# Side-chain swaps in a nanobody against a zinc-ribbon protein

The target was a zinc-ribbon domain-containing protein from Lachnospiraceae.

Target sequence: MAEINDALGAKEYLTEMRKKFDKTMAPEMKAAMKEAINALDLQISQSPDITGDGYAPGTDQIVYDTWHCPNCGCSYEYPDDTHDFCPACGQAIRWPQEDS

Starting nanobody, numbered sequentially: EVQLVESGGGLVQPGGSLRLSCTASGMIDGYNIMGWYRQAPGNQRELAATISSRGTTYYADSVKGRFTISRDKNTVYLQMNSLKPEDTAVYYCHLDILLRSGRLLDYWGQGTQVTVSS

A model of the two together, with the target as the first chain:
Amino acid sequence: MAEINDALGAKEYLTEMRKKFDKTMAPEMKAAMKEAINALDLQISQSPDITGDGYAPGTDQIVYDTWHCPNCGCSYEYPDDTHDFCPACGQAIRWPQEDS
Amino acid sequence: EVQLVESGGGLVQPGGSLRLSCTASGMIDGYNIMGWYRQAPGNQRELAATISSRGTTYYADSVKGRFTISRDKNTVYLQMNSLKPEDTAVYYCHLDILLRSGRLLDYWGQGTQVTVSS
């Protein structure tokens, strides 16, 4: 069994404990675990949505200029205003790597 | 290396339907957009429809309401209904991987012919 070293591992562990002890766990503990799981969820990265409006002059290629938080939908300039976490809701954002 | 394998083209009567599919080989990480471009003889290649890795779709005005794009992981499908002779073209599968820097890594399929003729 691997040690819990990240938000995903912690979320999985708490989810499993919540399920395992559902019928015997105090309601206050169940509520606390739900809130902890929700907070951990924001730290598990998700890919943004990226959109564009308009075409480069003389082409029919879409110009991508806006990214959107996958959790709350807030919009930001792409690529000039990219973040590791959504400034509005705190959702961790996964950006693909450029090289090996 | 990513490679795109297309299928589903052919000859169909006006008003008919075809379903194109395209599968990307290999592991694709991060935000990406798959879709279809088309090119009729003598014309520039034009965008028909796209779908992002998050499920956001876009359709060119010329195909709205007739074409439906859908996606299952690395496979994209284009359902083409109410086909017109004007839809006759080579349809190319396309994949964009959008990097944080703004750089795009793009890949193209070899194309599949769609012919709409009576």

All structures and effects on binding were computed rather than measured, reflecting how a predictive model judged each interface.

## R100G

The nanobody's R100, in CDR3, hydrogen-bonded to target T82, lay against W95 and formed a salt bridge with D84. With glycine there, computed binding went down, and no reliable pose emerged. Losing the long, positive side chain probably removed an anchor.

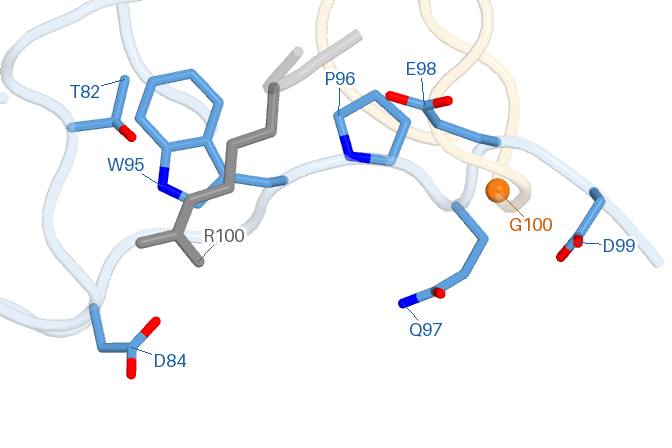
R100G overlaid on the earlier pose, with the old side chain gray, the new residue orange and target residues, including T82, D84 and W95, blue. Throughout, dashed lines are the polar contacts of just the one model drawn; the description keeps to bonds found in a majority of the models.

## G102L/R103Y

In CDR3, G102 grazed target Y78 and P79, and R103 grazed Y78 and E98. Computed binding fell sharply. The variant could not be placed confidently; perhaps the loop needed glycine's flexibility, though neither swap was tested alone.

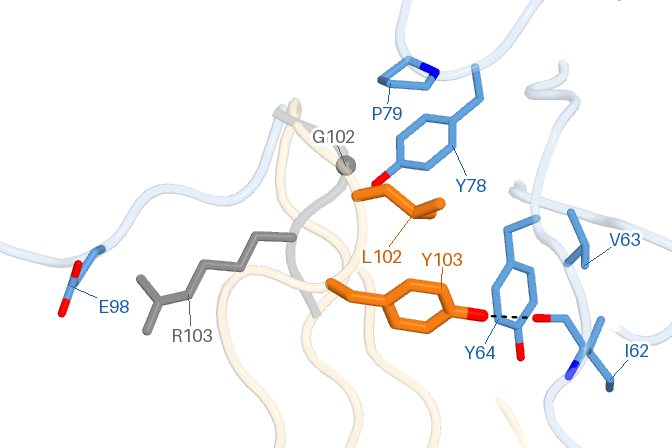
G102L/R103Y near target Y78, P79 and E98.

## G30S/I33L/S52T/R100M

These swaps spanned all three CDRs. I33 rested on target Y64 and R100 paired with D84, while G30 brushed S47 and P96, and S52 brushed D49. Computed binding dropped. The pose was uncertain, leaving the lost charge as one suspect among several.

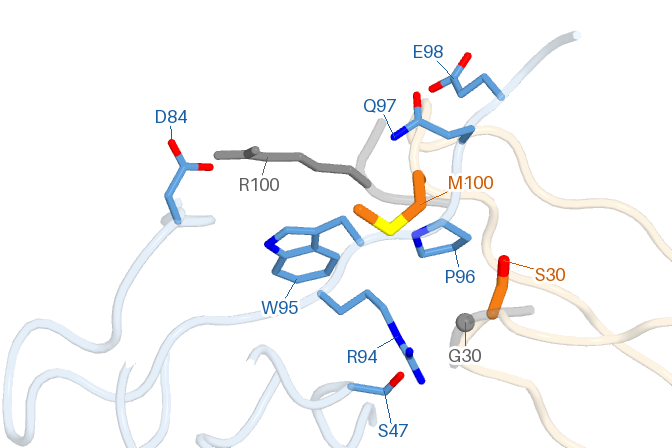
R100M and G30S overlaid on the earlier pose, near target S47, D84, W95 and P96.

## L98V

CDR3's L98 nestled against target I50, Y64 and Y78. Valine lowered computed binding and gave no dependable pose. Shorter and branched at the beta carbon, it may have fitted this hydrophobic patch poorly.

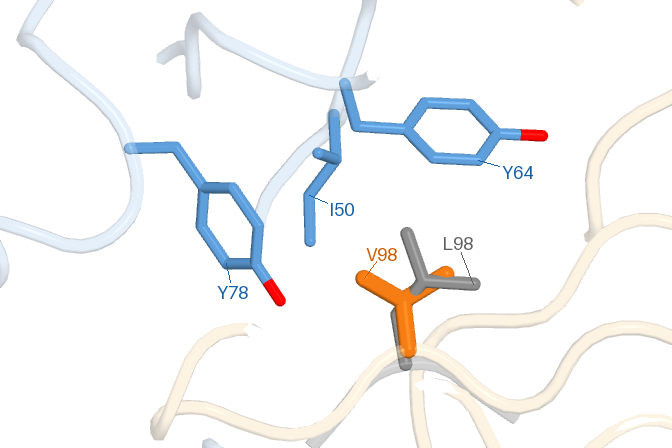
L98V beside target I50, Y64 and Y78.

## S52Y/L98I

The same leucine was swapped along with CDR2's S52, which skimmed target D49. Computed binding went far down, with no convincing placement. Beta branching at 98 or crowding at 52 could have been responsible.

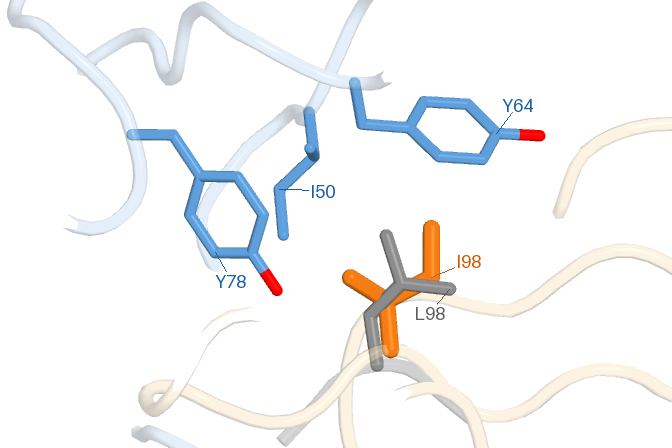
L98I beside target I50, Y64 and Y78.

## L98P/L99A

Next to L98 and its hydrophobic patch, L99 leaned on target P96 and E98 and hydrogen-bonded through its backbone to Y78. Computed binding went up, and this variant replaced the starting design as the template.

P98 still met target I50, and A99 kept the backbone bond and E98 contact. Nanobody D29 lost its salt bridge to target R94, but nanobody R45, S52 and D96 gained polar links to target D60, D49 and Y64, respectively. Proline may have stiffened the loop favorably, although the two swaps share the credit.

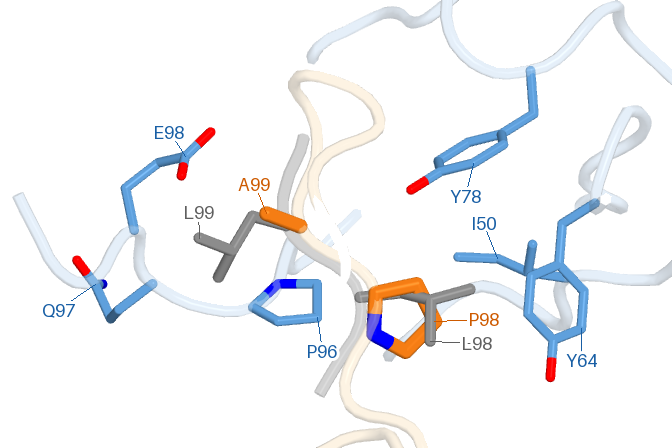
L98P/L99A among target I50, Y78, P96 and E98.

## Y31V/S101D/R103N/L105A

CDR1's Y31 covered target S47 through I50, hydrogen-bonding to D49 and the I50 backbone. In CDR3, S101 bonded to target E98, R103 was peripheral and L105 had no stable contact. Computed binding stayed about level, and the template was kept.

V31 touched target I50 and P96, and D101 lost the E98 bonds. The return of nanobody D29's salt bridge may have helped offset the losses.

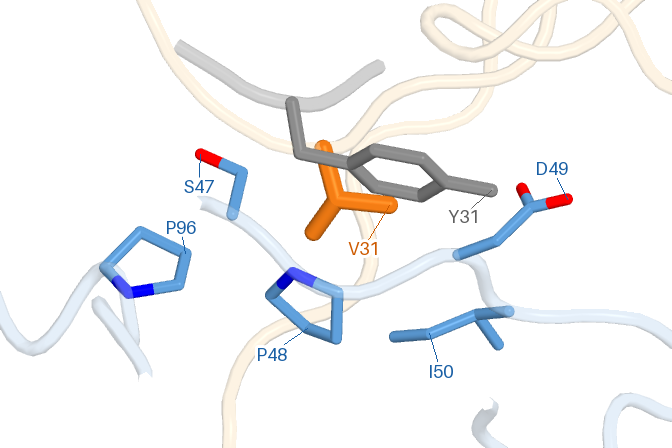
Y31V near target D49, I50 and P96.

## Y58P/P98V

CDR2's Y58 lightly touched target D53, while P98 sat on I50. This pair sent computed binding steeply down and left the pose unresolved. Proline could have distorted the strand at 58, and valine had already fared poorly at 98.

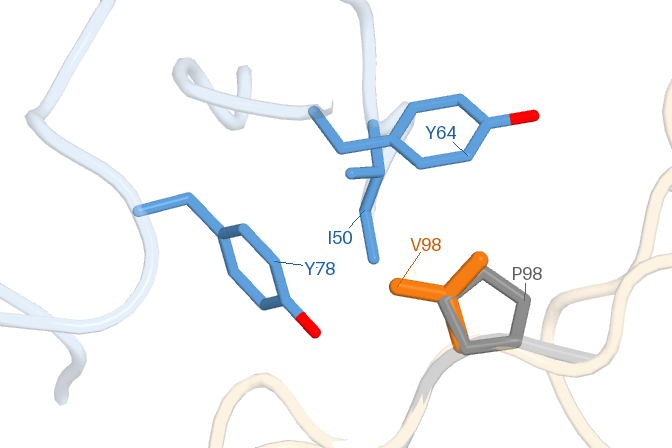
P98V beside target I50, Y64 and Y78.

## Y31S/S101D/G102P/R103S

Nanobody Y31 and S101 hydrogen-bonded to target D49 and E98, respectively, while G102 and R103 skirted Y78. Computed binding plunged. No trustworthy pose remained, plausibly because serine offered little packing surface and proline constrained a flexible position.

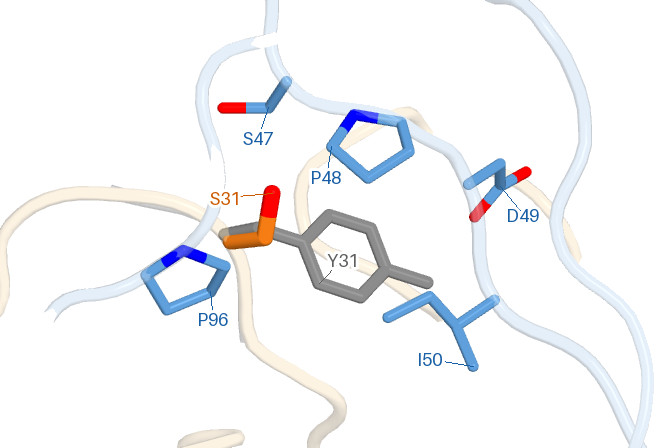
Y31S overlaid on the earlier pose, near target P48, D49 and I50.

## I33T/D96Q/P98F/R100A

Nanobody I33 and D96 contacted target Y64, P98 met I50, and R100 engaged T82, H83, D84 and W95. The result was lower computed binding.

F98 reached target I50, Y64 and Y78, but T33 and Q96 scarcely met Y64, and the salt bridges to D84 and D60 disappeared. Those losses apparently outweighed the added aromatic packing.

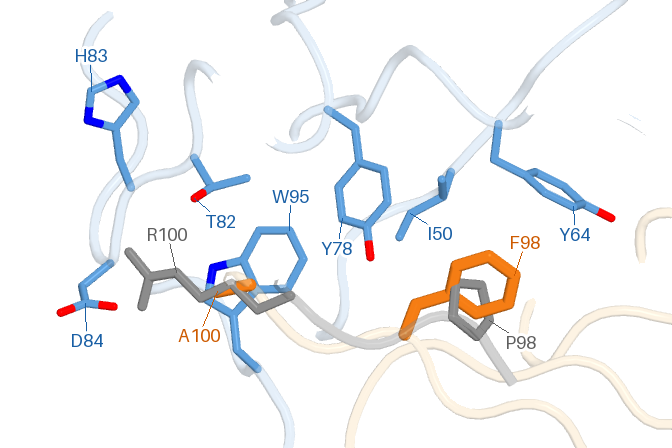
R100A and P98F among target I50, Y64, Y78, D84 and W95.

## D96N/R100P/R103L/L104H

Within CDR3, D96 and L104 lay against target Y64, R100 paired with D84, and R103 brushed Y78 and E98. A large fall in computed binding followed. Without a clear pose the cause was uncertain, though proline at 100 removed both a charge and a backbone hydrogen-bond donor.

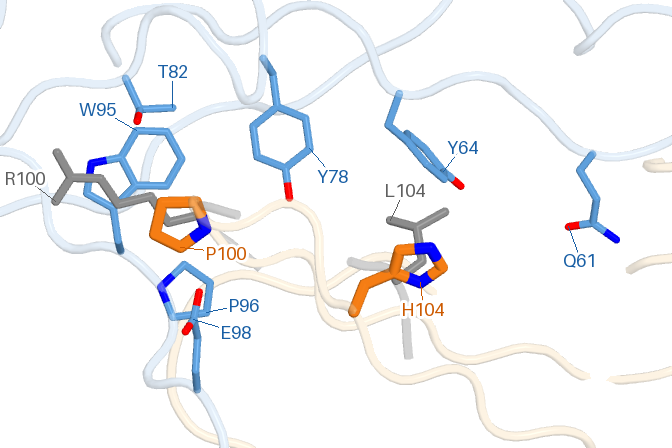
R100P and L104H near target Y64, T82 and W95.

## A99Y

The template's A99 touched target E98 and bonded through its backbone to Y78. Tyrosine raised computed binding, making this variant the template.

Y99 kept that bond and spread across target P96, Q97 and E98, while nanobody Y31 and W108 picked up target P96 and Q61, respectively. The broad ring probably covered surface that alanine could not reach; aromatic rings often stack well on proline.

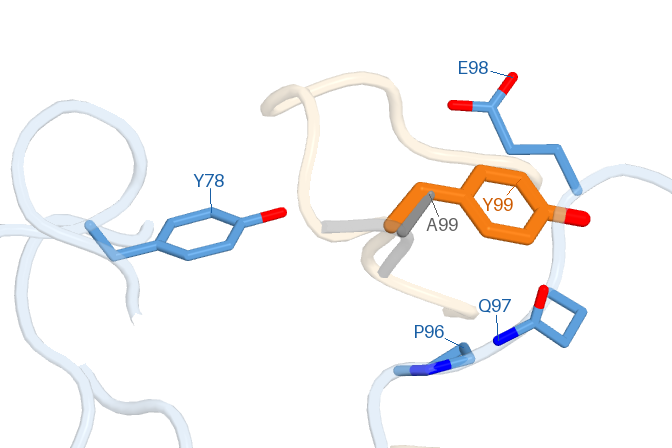
A99Y beside target Y78, P96, Q97 and E98.

## R54Y/D96V/R100K/L104E

CDR2's R54 hydrogen-bonded to target Q46 and the S47 backbone and touched D49. Nanobody D96 and L104 contacted target Y64, and R100 paired with D84. Computed binding rose, and all four swaps entered the template.

Y54 kept the backbone bond and lay along target S47, P48 and D49. V96 rested on target Y64, K100 preserved the salt bridge, and E104 made only glancing contact. Better nonpolar packing at 54 and 96 may have helped, but no swap was isolated.

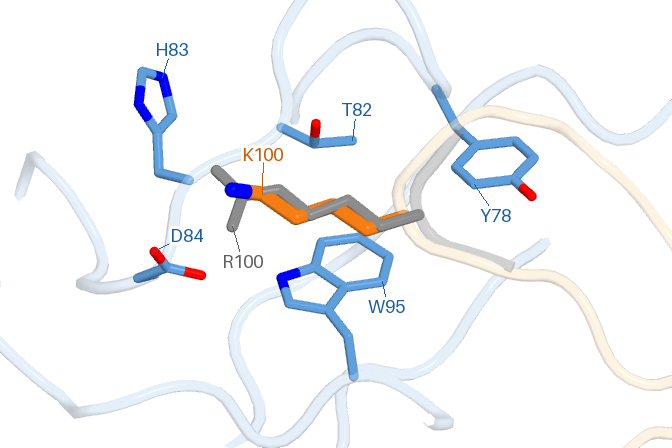
R100K among target T82, H83, D84 and W95.

## Y54I/I97L/S101M/R103Y

Nanobody Y54 lined target S47 through D49, I97 touched P96, and S101 and R103 held E98 by a hydrogen bond and a salt bridge. Computed binding dropped heavily.

I54 retained only target D49, L97 lost steady contact, and both polar links to E98 vanished. Loosening two regions together likely explains the size of the fall.

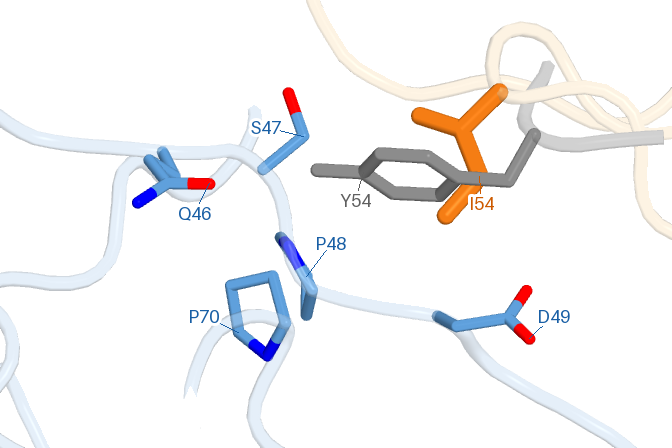
Y54I near target S47, P48 and D49.

## Y31M

Nanobody Y31 still hydrogen-bonded to target D49 and the I50 backbone. Methionine took computed binding down. It touched target P48, D49, I50 and P96 but made neither bond. That suggests the bonds were useful, although valine had been tolerated alongside other swaps in an earlier template.

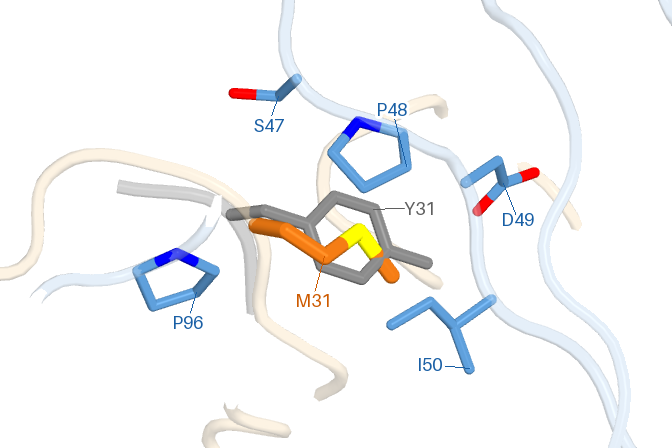
Y31M beside target P48, D49, I50 and P96.

## Y31F/I33H/H94V/G102D

Besides Y31 and its two bonds, this variant replaced I33 on target Y64, H94 bonded to Q61, and G102 near P79. Computed binding declined sharply.

H33 gained a hydrogen bond to target Y64 and D102 met P79, but F31 and V94 lost the original hydrogen bonds. Framework Y37 and R45 also shed contacts with target D60 through I62, so the damage was probably distributed.

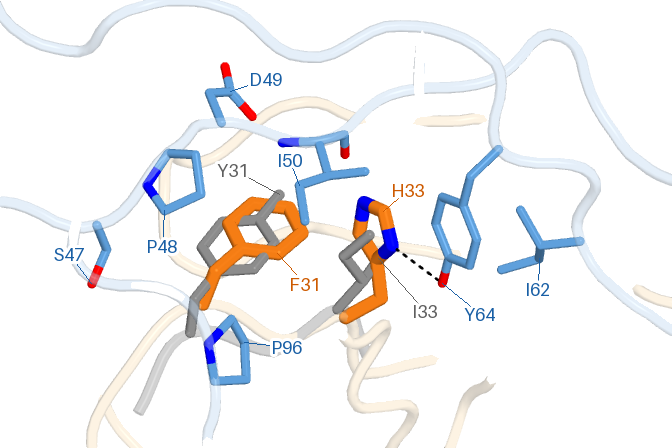
Y31F and I33H near target D49, I50 and Y64.

## S52H

The template's S52 hydrogen-bonded to target D49. Computed binding decreased with histidine. The bond survived, but nearby nanobody Y54 lost its packing against target P48 and D49, suggesting that the larger side chain displaced its neighbor.

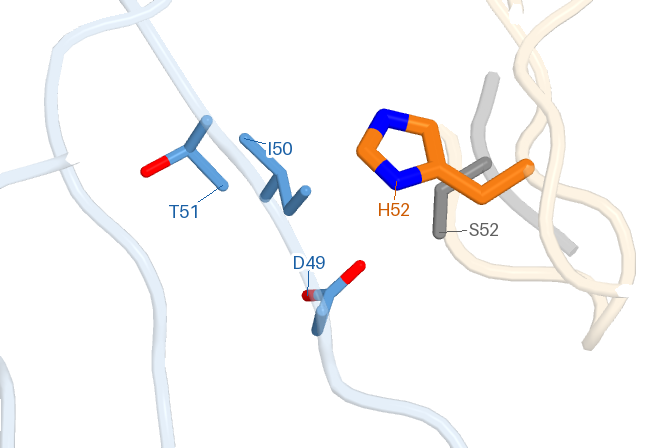
S52H beside target D49, I50 and T51.

## Y54Q

Nanobody Y54 lay along target S47, P48 and D49. Glutamine left computed binding essentially unchanged, so the template kept tyrosine. Q54 bonded to the backbones of target S47 and P48, perhaps compensating for the missing ring. Nanobody K100 also lost its salt bridge, with no evident net cost.

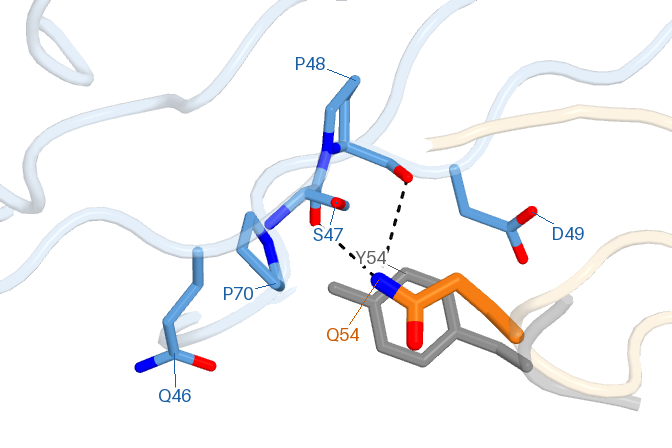
Y54Q beside target S47, P48 and D49.

## I97M/G102W

In CDR3, I97 rested on target P96, and G102 grazed Y78 and P79. Computed binding went down steeply, and the variant had no well-defined pose. Tryptophan may have crowded the loop, though methionine could also have contributed.

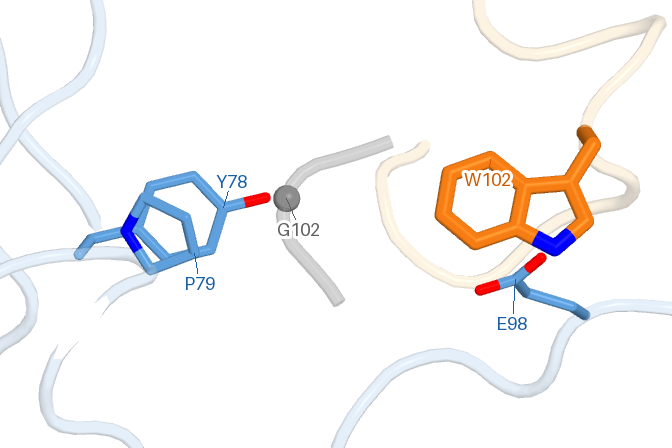
G102W overlaid on the earlier pose, near target Y78, P79 and E98.

## R54Y/D96V/L98P/L99Y/R100K/L104E together

The best design carried these six swaps, accumulated through L98P/L99A, A99Y and R54Y/D96V/R100K/L104E. Its computed binding was far above that of the start, and its interface was confidently predicted.

Final nanobody: EVQLVESGGGLVQPGGSLRLSCTASGMIDGYNIMGWYRQAPGNQRELAATISSYGTTYYADSVKGRFTISRDKNTVYLQMNSLKPEDTAVYYCHLVIPYKSGRELDYWGQGTQVTVSS

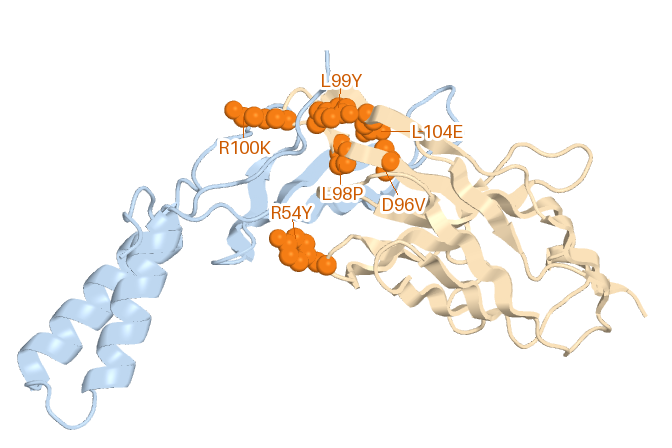
The final complex, with the target pale blue, the nanobody pale orange and side chains differing from the start as orange spheres.

In CDR3, the predictions favored proline at 98 against target I50 and Y78, tyrosine at 99 across target P96 through E98, and a long, positive side chain at 100 beside target W95 and D84, though the salt bridge itself seemed dispensable. The best design also placed valine at 96 on target Y64 and offered target E98 polar partners at 101 and 103.

Around target D49, the models preferred tyrosine at nanobody position 31, a small serine at 52, and tyrosine or glutamine at 54 to hydrogen-bond with the target's backbone. Framework Y37, R45 and W108 extended the interface over target D60 through I62.

The predictions disfavored beta branching at nanobody position 98, bulk at 52 and uncharged residues at 100, with much of that evidence coming from combined swaps. Every variant replacing G102 also lost computed binding heavily, so although that position was never tested alone, the predictions favored keeping its glycine.